# Minibinder design against a probable chorismate pyruvate-lyase from Moraxellaceae

Target sequence: MTSNSFSSTSGLPPTELIPWLNAEGSLTAILEEKAGQPLRVKRSFEGYRSLSLGQKKQLGVRGMMLNRPMLAWIREVQLYGNDDMPWVQAQSIFPLNSLKGQSRRLQHLKNTPIGYVLFKRRRTLPNERFISHTSDGWQRQTCYDWYGRTLMISETFLPAFLTSDL

Starting binder (63 residues): MIIYSVKIIREELSDRPGLPPSPSTPRPRRVGDETIVTFTERVRRNGRIVLVNVTMIFRRRRQ

Backbone model:
Amino acid sequence: MTSNSFSSTSGLPPTELIPWLNAEGSLTAILEEKAGQPLRVKRSFEGYRSLSLGQKKQLGVRGMMLNRPMLAWIREVQLYGNDDMPWVQAQSIFPLNSLKGQSRRLQHLKNTPIGYVLFKRRRTLPNERFISHTSDGWQRQTCYDWYGRTLMISETFLPAFLTSDL
Amino acid sequence: MIIYSVKIIREELSDRPGLPPSPSTPRPRRVGDETIVTFTERVRRNGRIVLVNVTMIFRRRRQ
């Protein structure tokens, strides 16, 4: 008998999710291996938005700069493995001051998973990771340094992922 | 909502006598205001499977 229920009485993530919250490099590649097929990407939003106070803090903004508006280019997608329901809801946050040079490619991804572009070269370094339990599921948020520029990627593991058996 | 700031330390394991053939289950251990979770996992690198020792250090973030 297999149980897929998660307990959060301690406030920590379920043991089964820990390796996924740790995963280094492209989450896309690991998800494709689990699915046995390429991921399907469904875009739900692309555009400019002001960063929230929490997002500013996570990106390392401090002091009086927290009071200033900061625009970022936001891309929101759902990632489908081998299931009719999405496995991951992902949000990519590119602060406007980080969209220079090679980073401009990130505005033209279309349906390409960001991991194919972001981790293609070895200059993508994670700086800090945050893990939280949102109403939609457990979420990891990672600040990456890409060609000397900071960006943040949030991935929420949705219920269909937690109940999937391969 | 509780938010954890997480530091991750990864160490590839070299040949060691008696090492386990498979990944270990994550085991949490509380140390002060931090929770430390350690485990080993298999990671594919350059067509080879290597064992990696992972230490995740969870610290509850203040709002």

The binder's first strand pairs with a target strand running from Glu128 to Thr134. Its third and fourth strands cover a neighbouring target patch that includes nonpolar Leu12, Pro13, Ile18 and Pro19 and polar Asn22 and Glu24.

All structures are computed, and each effect reflects a prediction model's assessment of the interface rather than a measurement. Each trial mutates the current lead, initially the starting binder, and mutations carry forward only when the variant replaces it.

## Trial 1

In p.Arg10Gln/p.Thr25Tyr/p.Phe39Leu, the original arginine hydrogen-bonds to target Asn22 and forms a salt bridge with target Glu24. The threonine grazes target Thr15, and the phenylalanine covers target Ile18, Pro19 and Asn22.

Predicted affinity stands far below that of the current lead. No reliable pose emerges, perhaps because glutamine lacks the charge and leucine covers less surface.

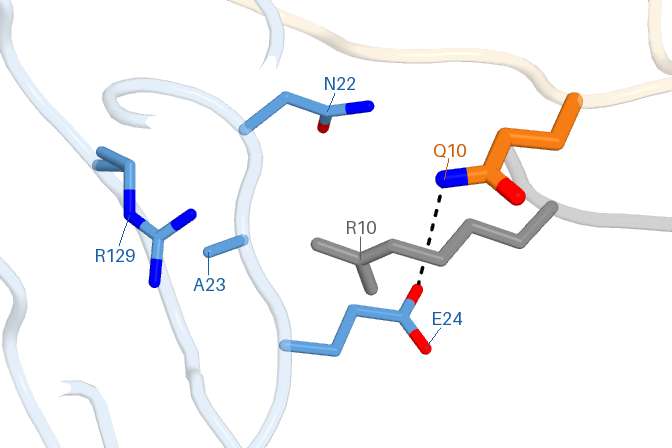
Binder p.Arg10Gln near target Asn22 and Glu24, with the old side chain gray, the new one orange and target residues blue. In every panel, a dashed line is a polar contact in that particular model; the text counts only contacts that most of the models share.

## Trial 2

The mutations p.Met1Leu/p.Tyr4Glu/p.Met56Leu replace residues touching, respectively, target Ser132 to Thr134, Gly11 and Leu12, and Leu21 and Asn22.

They appear highly detrimental to predicted binding, and the binder's placement becomes uncertain. Exchanging a ring for a carboxylate beside nonpolar target Leu12 may contribute.

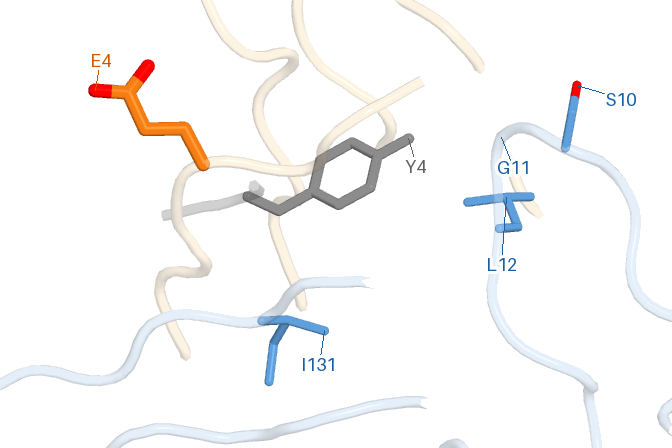
Binder p.Tyr4Glu near target Gly11, Leu12 and Ile131.

## Trial 3

Before p.Met1Glu/p.Ile2Thr/p.Arg10Pro/p.Asn53Ala, the first two residues lie by target His133, the arginine engages target Asn22 and Glu24, and the asparagine has no stable contact.

The variant is predicted to bind less tightly than the current lead. Binder Thr2 gains a backbone hydrogen bond to target His133, but Glu1 touches only target Thr134 and Pro10 merely brushes target Glu24. The losses probably outweigh the gain.

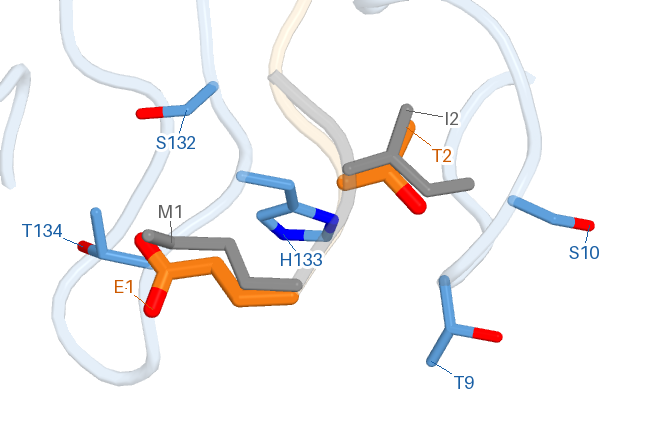
Binder p.Met1Glu/p.Ile2Thr near target Ser132, His133 and Thr134.

## Trial 4

The set p.Tyr4Ala/p.Val6Ile/p.Glu41Ala alters two residues whose backbones pair with target Ile131 and Arg129, plus a hydrogen-bond partner of target Asn22.

Modelled affinity falls far below the current lead's, with no dependable pose. Alanine may leave a gap where the tyrosine meets target Leu12.

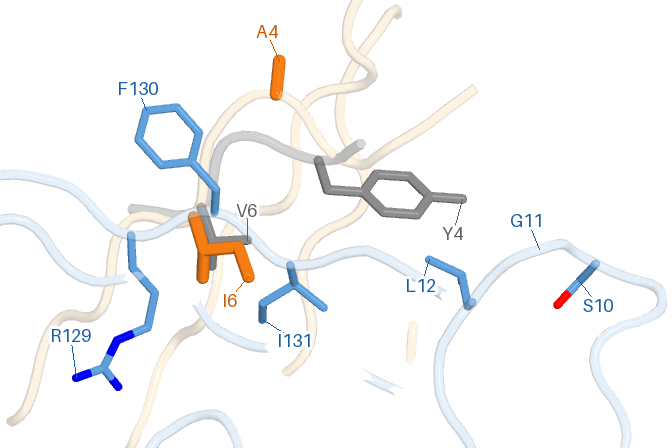
Binder p.Tyr4Ala/p.Val6Ile, overlaid on the earlier pose, near target Leu12 and Ile131.

## Trial 5

With p.Met1Glu/p.Ile2Glu/p.Ile3Val/p.Tyr4Glu, the changes fall on a segment lying along target Phe130 to Thr134 and reaching target Leu12.

The combination appears very harmful to predicted binding, and no convincing complex forms. Three new acids probably suit this largely uncharged surface poorly.

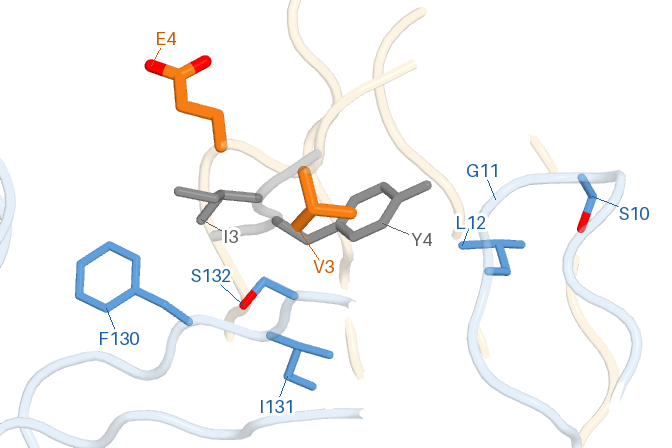
Binder p.Ile3Val/p.Tyr4Glu, overlaid on the earlier pose, near target Leu12 and Phe130.

## Trial 6

In p.Ser5Gly/p.Thr35Phe/p.Glu41Lys/p.Phe58Leu, the serine and glutamate being replaced hydrogen-bond to target Glu128 and Asn22. Binder Thr35 touches target Leu12, and binder Phe58 rests against target Leu12, Pro13 and Ile131.

The modelled complex binds much less tightly than the current lead's. Binder Phe35 keeps its contact, but Gly5 and Leu58 only skim the target, Lys41 disengages and Arg10 loses its hydrogen bonds. The smaller side chains plausibly loosen the fit.

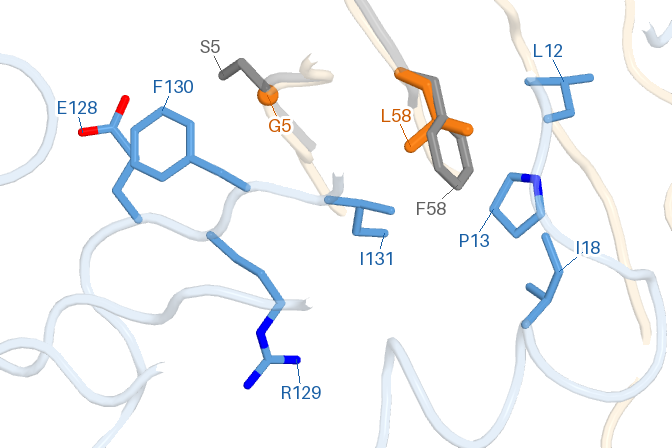
Binder p.Ser5Gly/p.Phe58Leu near target Leu12, Pro13, Glu128 and Phe130.

## Trial 7

The set p.Tyr4Trp/p.Ser5His/p.Asp15Pro/p.Val54Glu replaces the ring on target Leu12, the serine by target Glu128 and Phe130, a noncontacting loop residue and a valine against target Asn22.

Predicted affinity stands above that of the current lead, and all four mutations carry forward. Binder Trp4 keeps the tyrosine's interactions and adds packing against target Ile131, while His5 lies on target Phe130. Binder Glu54 hydrogen-bonds to target Asn22, as binder Arg10 and Glu41 each lose a bond to it. The broader ring and new polar partner may both help, though neither is tested alone.

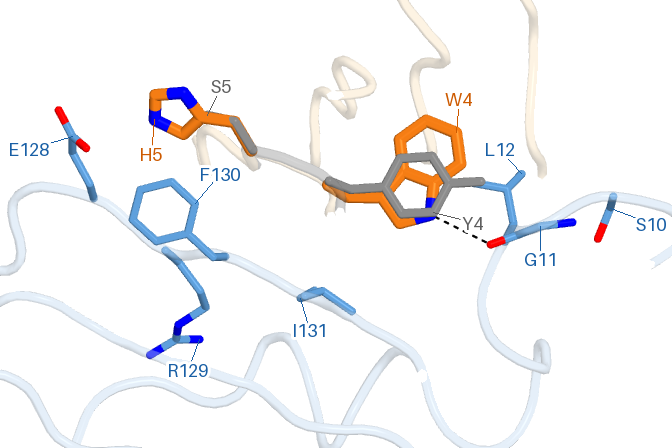
Binder p.Tyr4Trp/p.Ser5His near target Leu12, Phe130 and Ile131.

## Trial 8

The mutations p.Ile2Val/p.Arg10Lys/p.Glu41Leu/p.Arg45Glu change two residues with only glancing contacts and both arginines beside target Glu24.

They appear strongly detrimental to modelled binding, leaving the pose unresolved. Binder Glu45 may turn a salt bridge into repulsion.

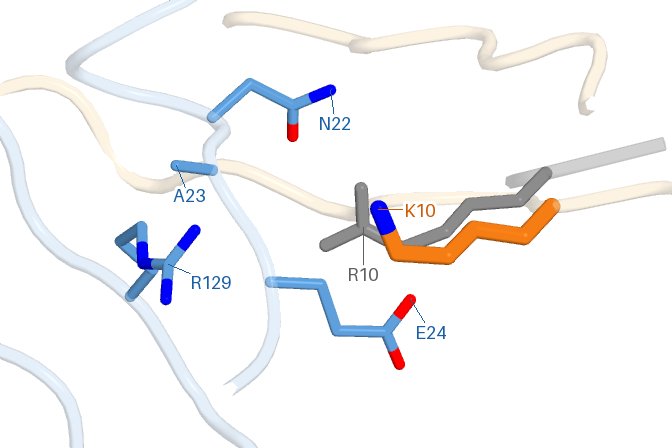
Binder p.Arg10Lys near target Asn22, Glu24 and Arg129.

## Trial 9

In p.His5Trp/p.Arg10Met/p.Arg45Leu/p.Phe58Ile, the same arginines change along with the rings on target Phe130 and Leu12.

The variant is expected to bind far less tightly than the current lead and cannot be placed reliably. Leaving target Glu24 without positive partners is one possible cause.

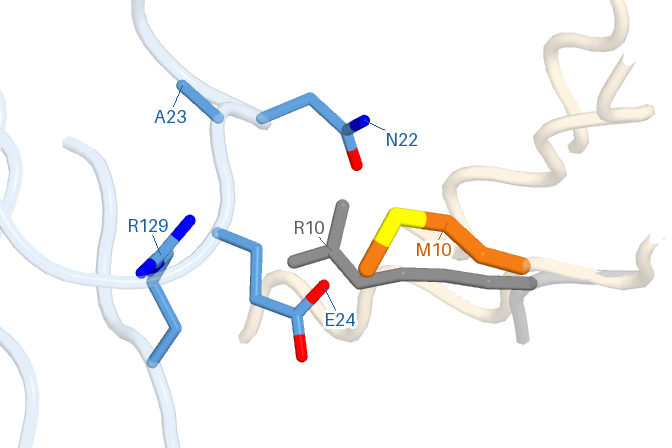
Binder p.Arg10Met, overlaid on the earlier pose, near target Asn22 and Glu24.

## Trial 10

The set p.Arg10Asn/p.Pro26Leu/p.Arg45His/p.Asn46Tyr replaces both arginines by target Glu24, a proline on target Thr15 and Ile18, and a noncontacting asparagine.

Computed affinity lies far below the current lead's, without a trustworthy pose. Asparagine and histidine probably lack arginine's reach and charge.

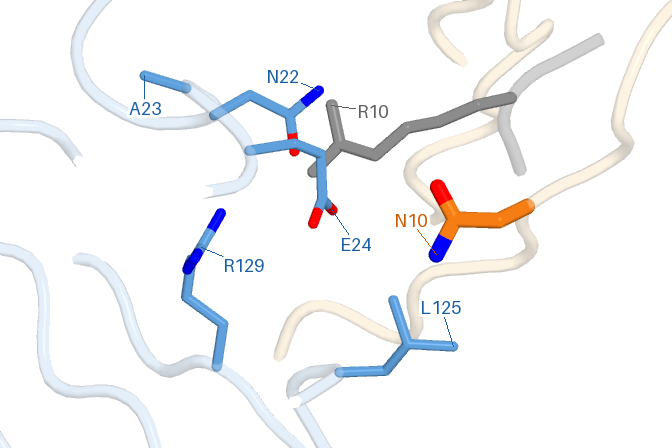
Binder p.Arg10Asn near target Asn22, Glu24 and Arg129.

## Trial 11

Of the loop residues changed by p.Ser14Pro/p.Pro21Arg/p.Arg61Val, only binder Arg61 has a steady partner, target Phe130.

The mutations appear beneficial to predicted binding and join the current lead. Binder Val61 still touches target Phe130, while Pro14 and Arg21 make no lasting contact. The contacts do not explain the gain, though altered loop flexibility might.

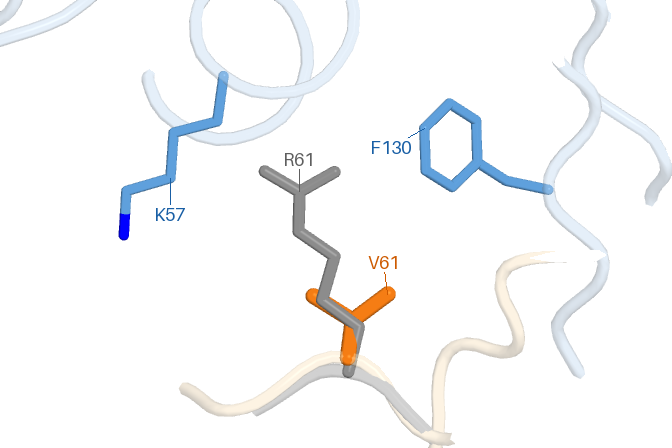
Binder p.Arg61Val near target Lys57 and Phe130.

## Trial 12

Before p.His5Pro/p.Val6Gln/p.Val37Tyr/p.Glu54Gln, the first two residues line target Arg129 to Ile131, the third grazes target Ile18 and the fourth hydrogen-bonds to target Asn22.

The predicted complex is much weaker than the current lead's, and its geometry is uncertain. Proline, which fits strands poorly, may distort the backbone pairing.

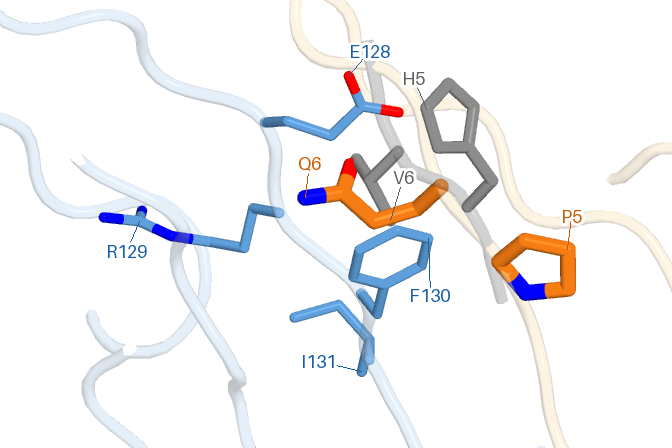
Binder p.His5Pro/p.Val6Gln near target Arg129, Phe130 and Ile131.

## Trial 13

The set p.Val6Arg/p.Arg10Tyr/p.Met56Gln changes side chains resting on target Ile131, Glu24 and Asn22, respectively.

Predicted affinity stands far below that of the current lead, with no settled pose. Binder Arg6 may crowd target Ile131 or repel target Arg129.

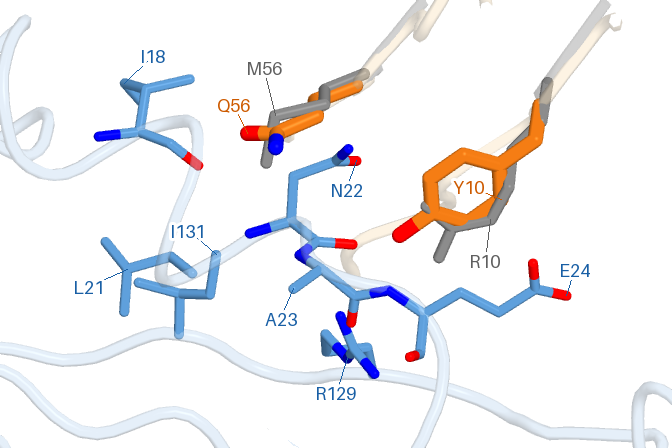
Binder p.Arg10Tyr/p.Met56Gln, overlaid on the earlier pose, near target Asn22 and Glu24.

## Trial 14

In p.Met1Thr/p.Ile2Gln/p.Glu54Ser/p.Met56Ser, the first two residues start beside target His133 and the others against target Asn22.

The set appears highly detrimental to computed binding. Binder Ser56 hydrogen-bonds to target Asn22, but Ser54 loses contact, and Thr1 and Gln2 only brush the target strand. Reduced coverage by the shorter side chains is a likely cost.

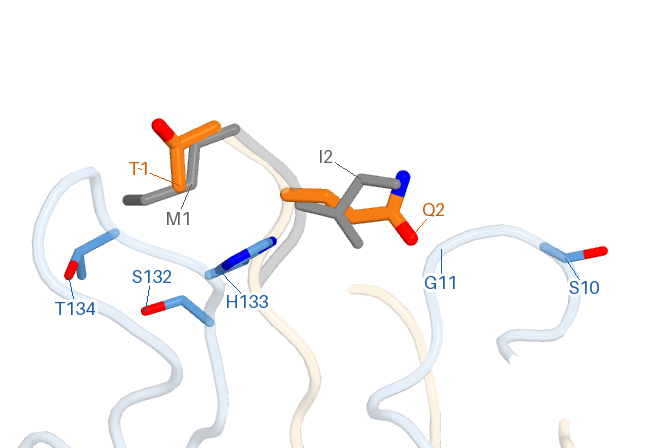
Binder p.Met1Thr/p.Ile2Gln near target Ser132, His133 and Thr134.

## Trial 15

The mutations p.Val6Ile/p.Met56Phe/p.Phe58Leu reshape nonpolar residues touching target Ile131, Asn22 and Leu12, respectively.

The variant is predicted to bind far less tightly than the current lead. Binder Phe56 reaches target Ile18 and Pro19, but Ile6 loses its backbone bond to target Arg129, and Leu58 leaves target Leu12 and Ile131. This suggests a shift toward the helix at the expense of strand pairing.

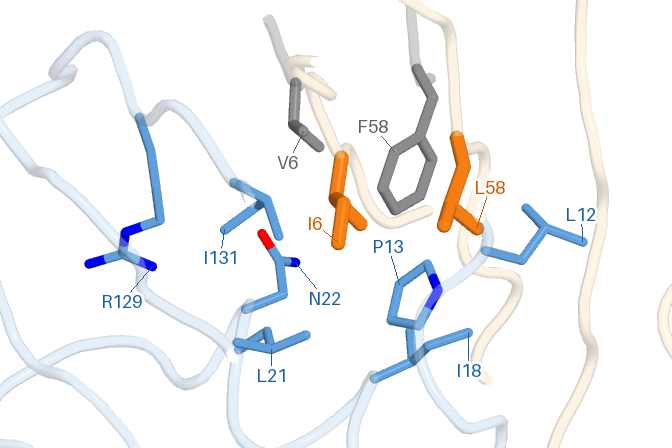
Binder p.Val6Ile/p.Phe58Leu near target Pro13, Ile18, Asn22 and Ile131.

## Trial 16

The set p.Ile3Val/p.His5Ser/p.Thr25Ser/p.Arg60Tyr changes two residues on target Phe130, one grazing target Thr15 and one without a steady partner.

Modelled affinity drops far below the current lead's. Binder Val3 and Ser5 still touch target Phe130, but binder Val61 leaves it and binder Pro28 leaves target Phe6. Thinner packing may contribute, though it hardly explains so large a drop.

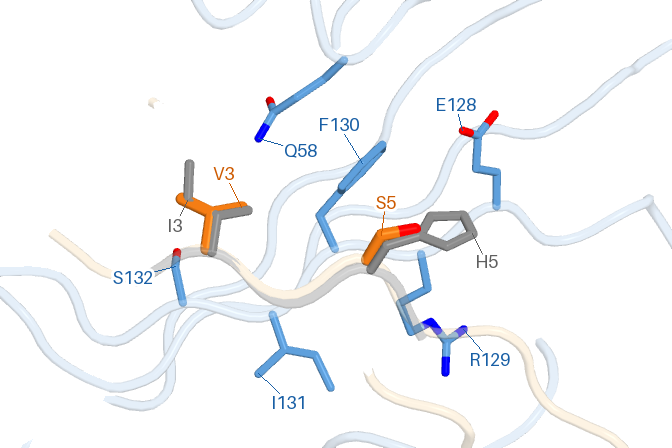
Binder p.Ile3Val/p.His5Ser near target Phe130 and Ser132.

## Trial 17

Before p.Ile8Glu/p.Arg10Val/p.Val37Ile/p.Glu41Asp, the isoleucine touches target Asn22 and Arg129, the arginine engages target Asn22 and Glu24, and the others skim the target helix.

The mutations appear very damaging to predicted binding. Binder Glu8 hydrogen-bonds to target Asn22 but sits near target Glu24, which binder Val10 scarcely reaches. Repulsion between the acids probably contributes.

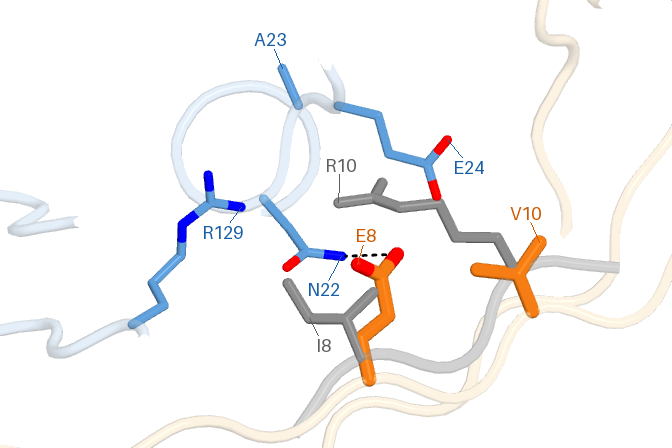
Binder p.Ile8Glu/p.Arg10Val near target Asn22, Glu24 and Arg129.

## Trial 18

The set p.Met1Leu/p.Arg10Glu/p.Phe58Arg replaces partners of target His133, Glu24 and Leu12, respectively.

The modelled complex binds far less tightly than the current lead's and adopts a different pose. Binder Leu1 moves to target Pro126 through Arg129, Glu10 disengages and Arg58 grazes target Phe130. Both new charges probably suit the original site poorly.

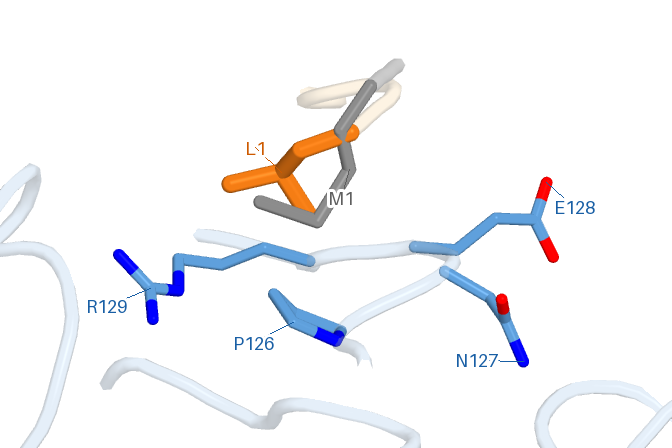
Binder p.Met1Leu near target Pro126 to Arg129, with the old binder overlaid on the new pose.

## Trial 19

In p.Met1Leu/p.Ile2Ser/p.Phe39Leu/p.Phe58Val, two residues by target His133 change along with the rings covering target Leu12, Pro13, Ile18 and Pro19.

Predicted affinity stands far below that of the current lead, and no credible pose emerges. The smaller side chains may leave this nonpolar patch underfilled.

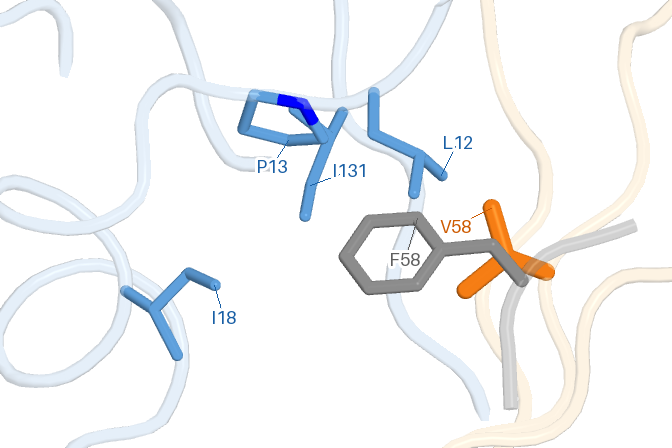
Binder p.Phe58Val near target Leu12, Pro13, Ile18 and Ile131.

## Final design and target preferences

The best design combines p.Tyr4Trp/p.Ser5His/p.Asp15Pro/p.Val54Glu with p.Ser14Pro/p.Pro21Arg/p.Arg61Val. It is predicted to bind far better than the starting binder, with a confidently modelled interface.

Final sequence: MIIWHVKIIREELPPRPGLPRSPSTPRPRRVGDETIVTFTERVRRNGRIVLVNETMIFRRVRQ

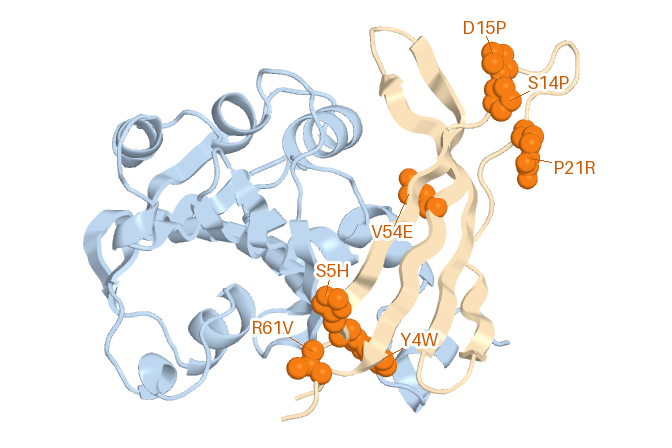
The final complex, with the target pale blue, the binder pale orange and side chains that differ from the start as orange spheres.

Because every trial combines mutations, preferences at single positions are inferences. The predictions favor a binder strand whose positions 4 and 6 pair with target Ile131 and Arg129, with a large aromatic at 4 and a compact valine at 6. They also favor phenylalanines at binder positions 39 and 58 over the nonpolar patch, and binder Ile3, His5 and Val61 around target Phe130.

At the polar edge, they favor binder Arg10 beside target Glu24, since every variant replacing it fares worse, even one with lysine. Target Asn22 appears well served by a hydrogen-bonding glutamate at binder position 54, alongside nonpolar Ile8 and Met56.

The predictions argue against acids near target Glu24, charges against target Leu12, proline within the pairing strand and smaller replacements for the aromatic side chains.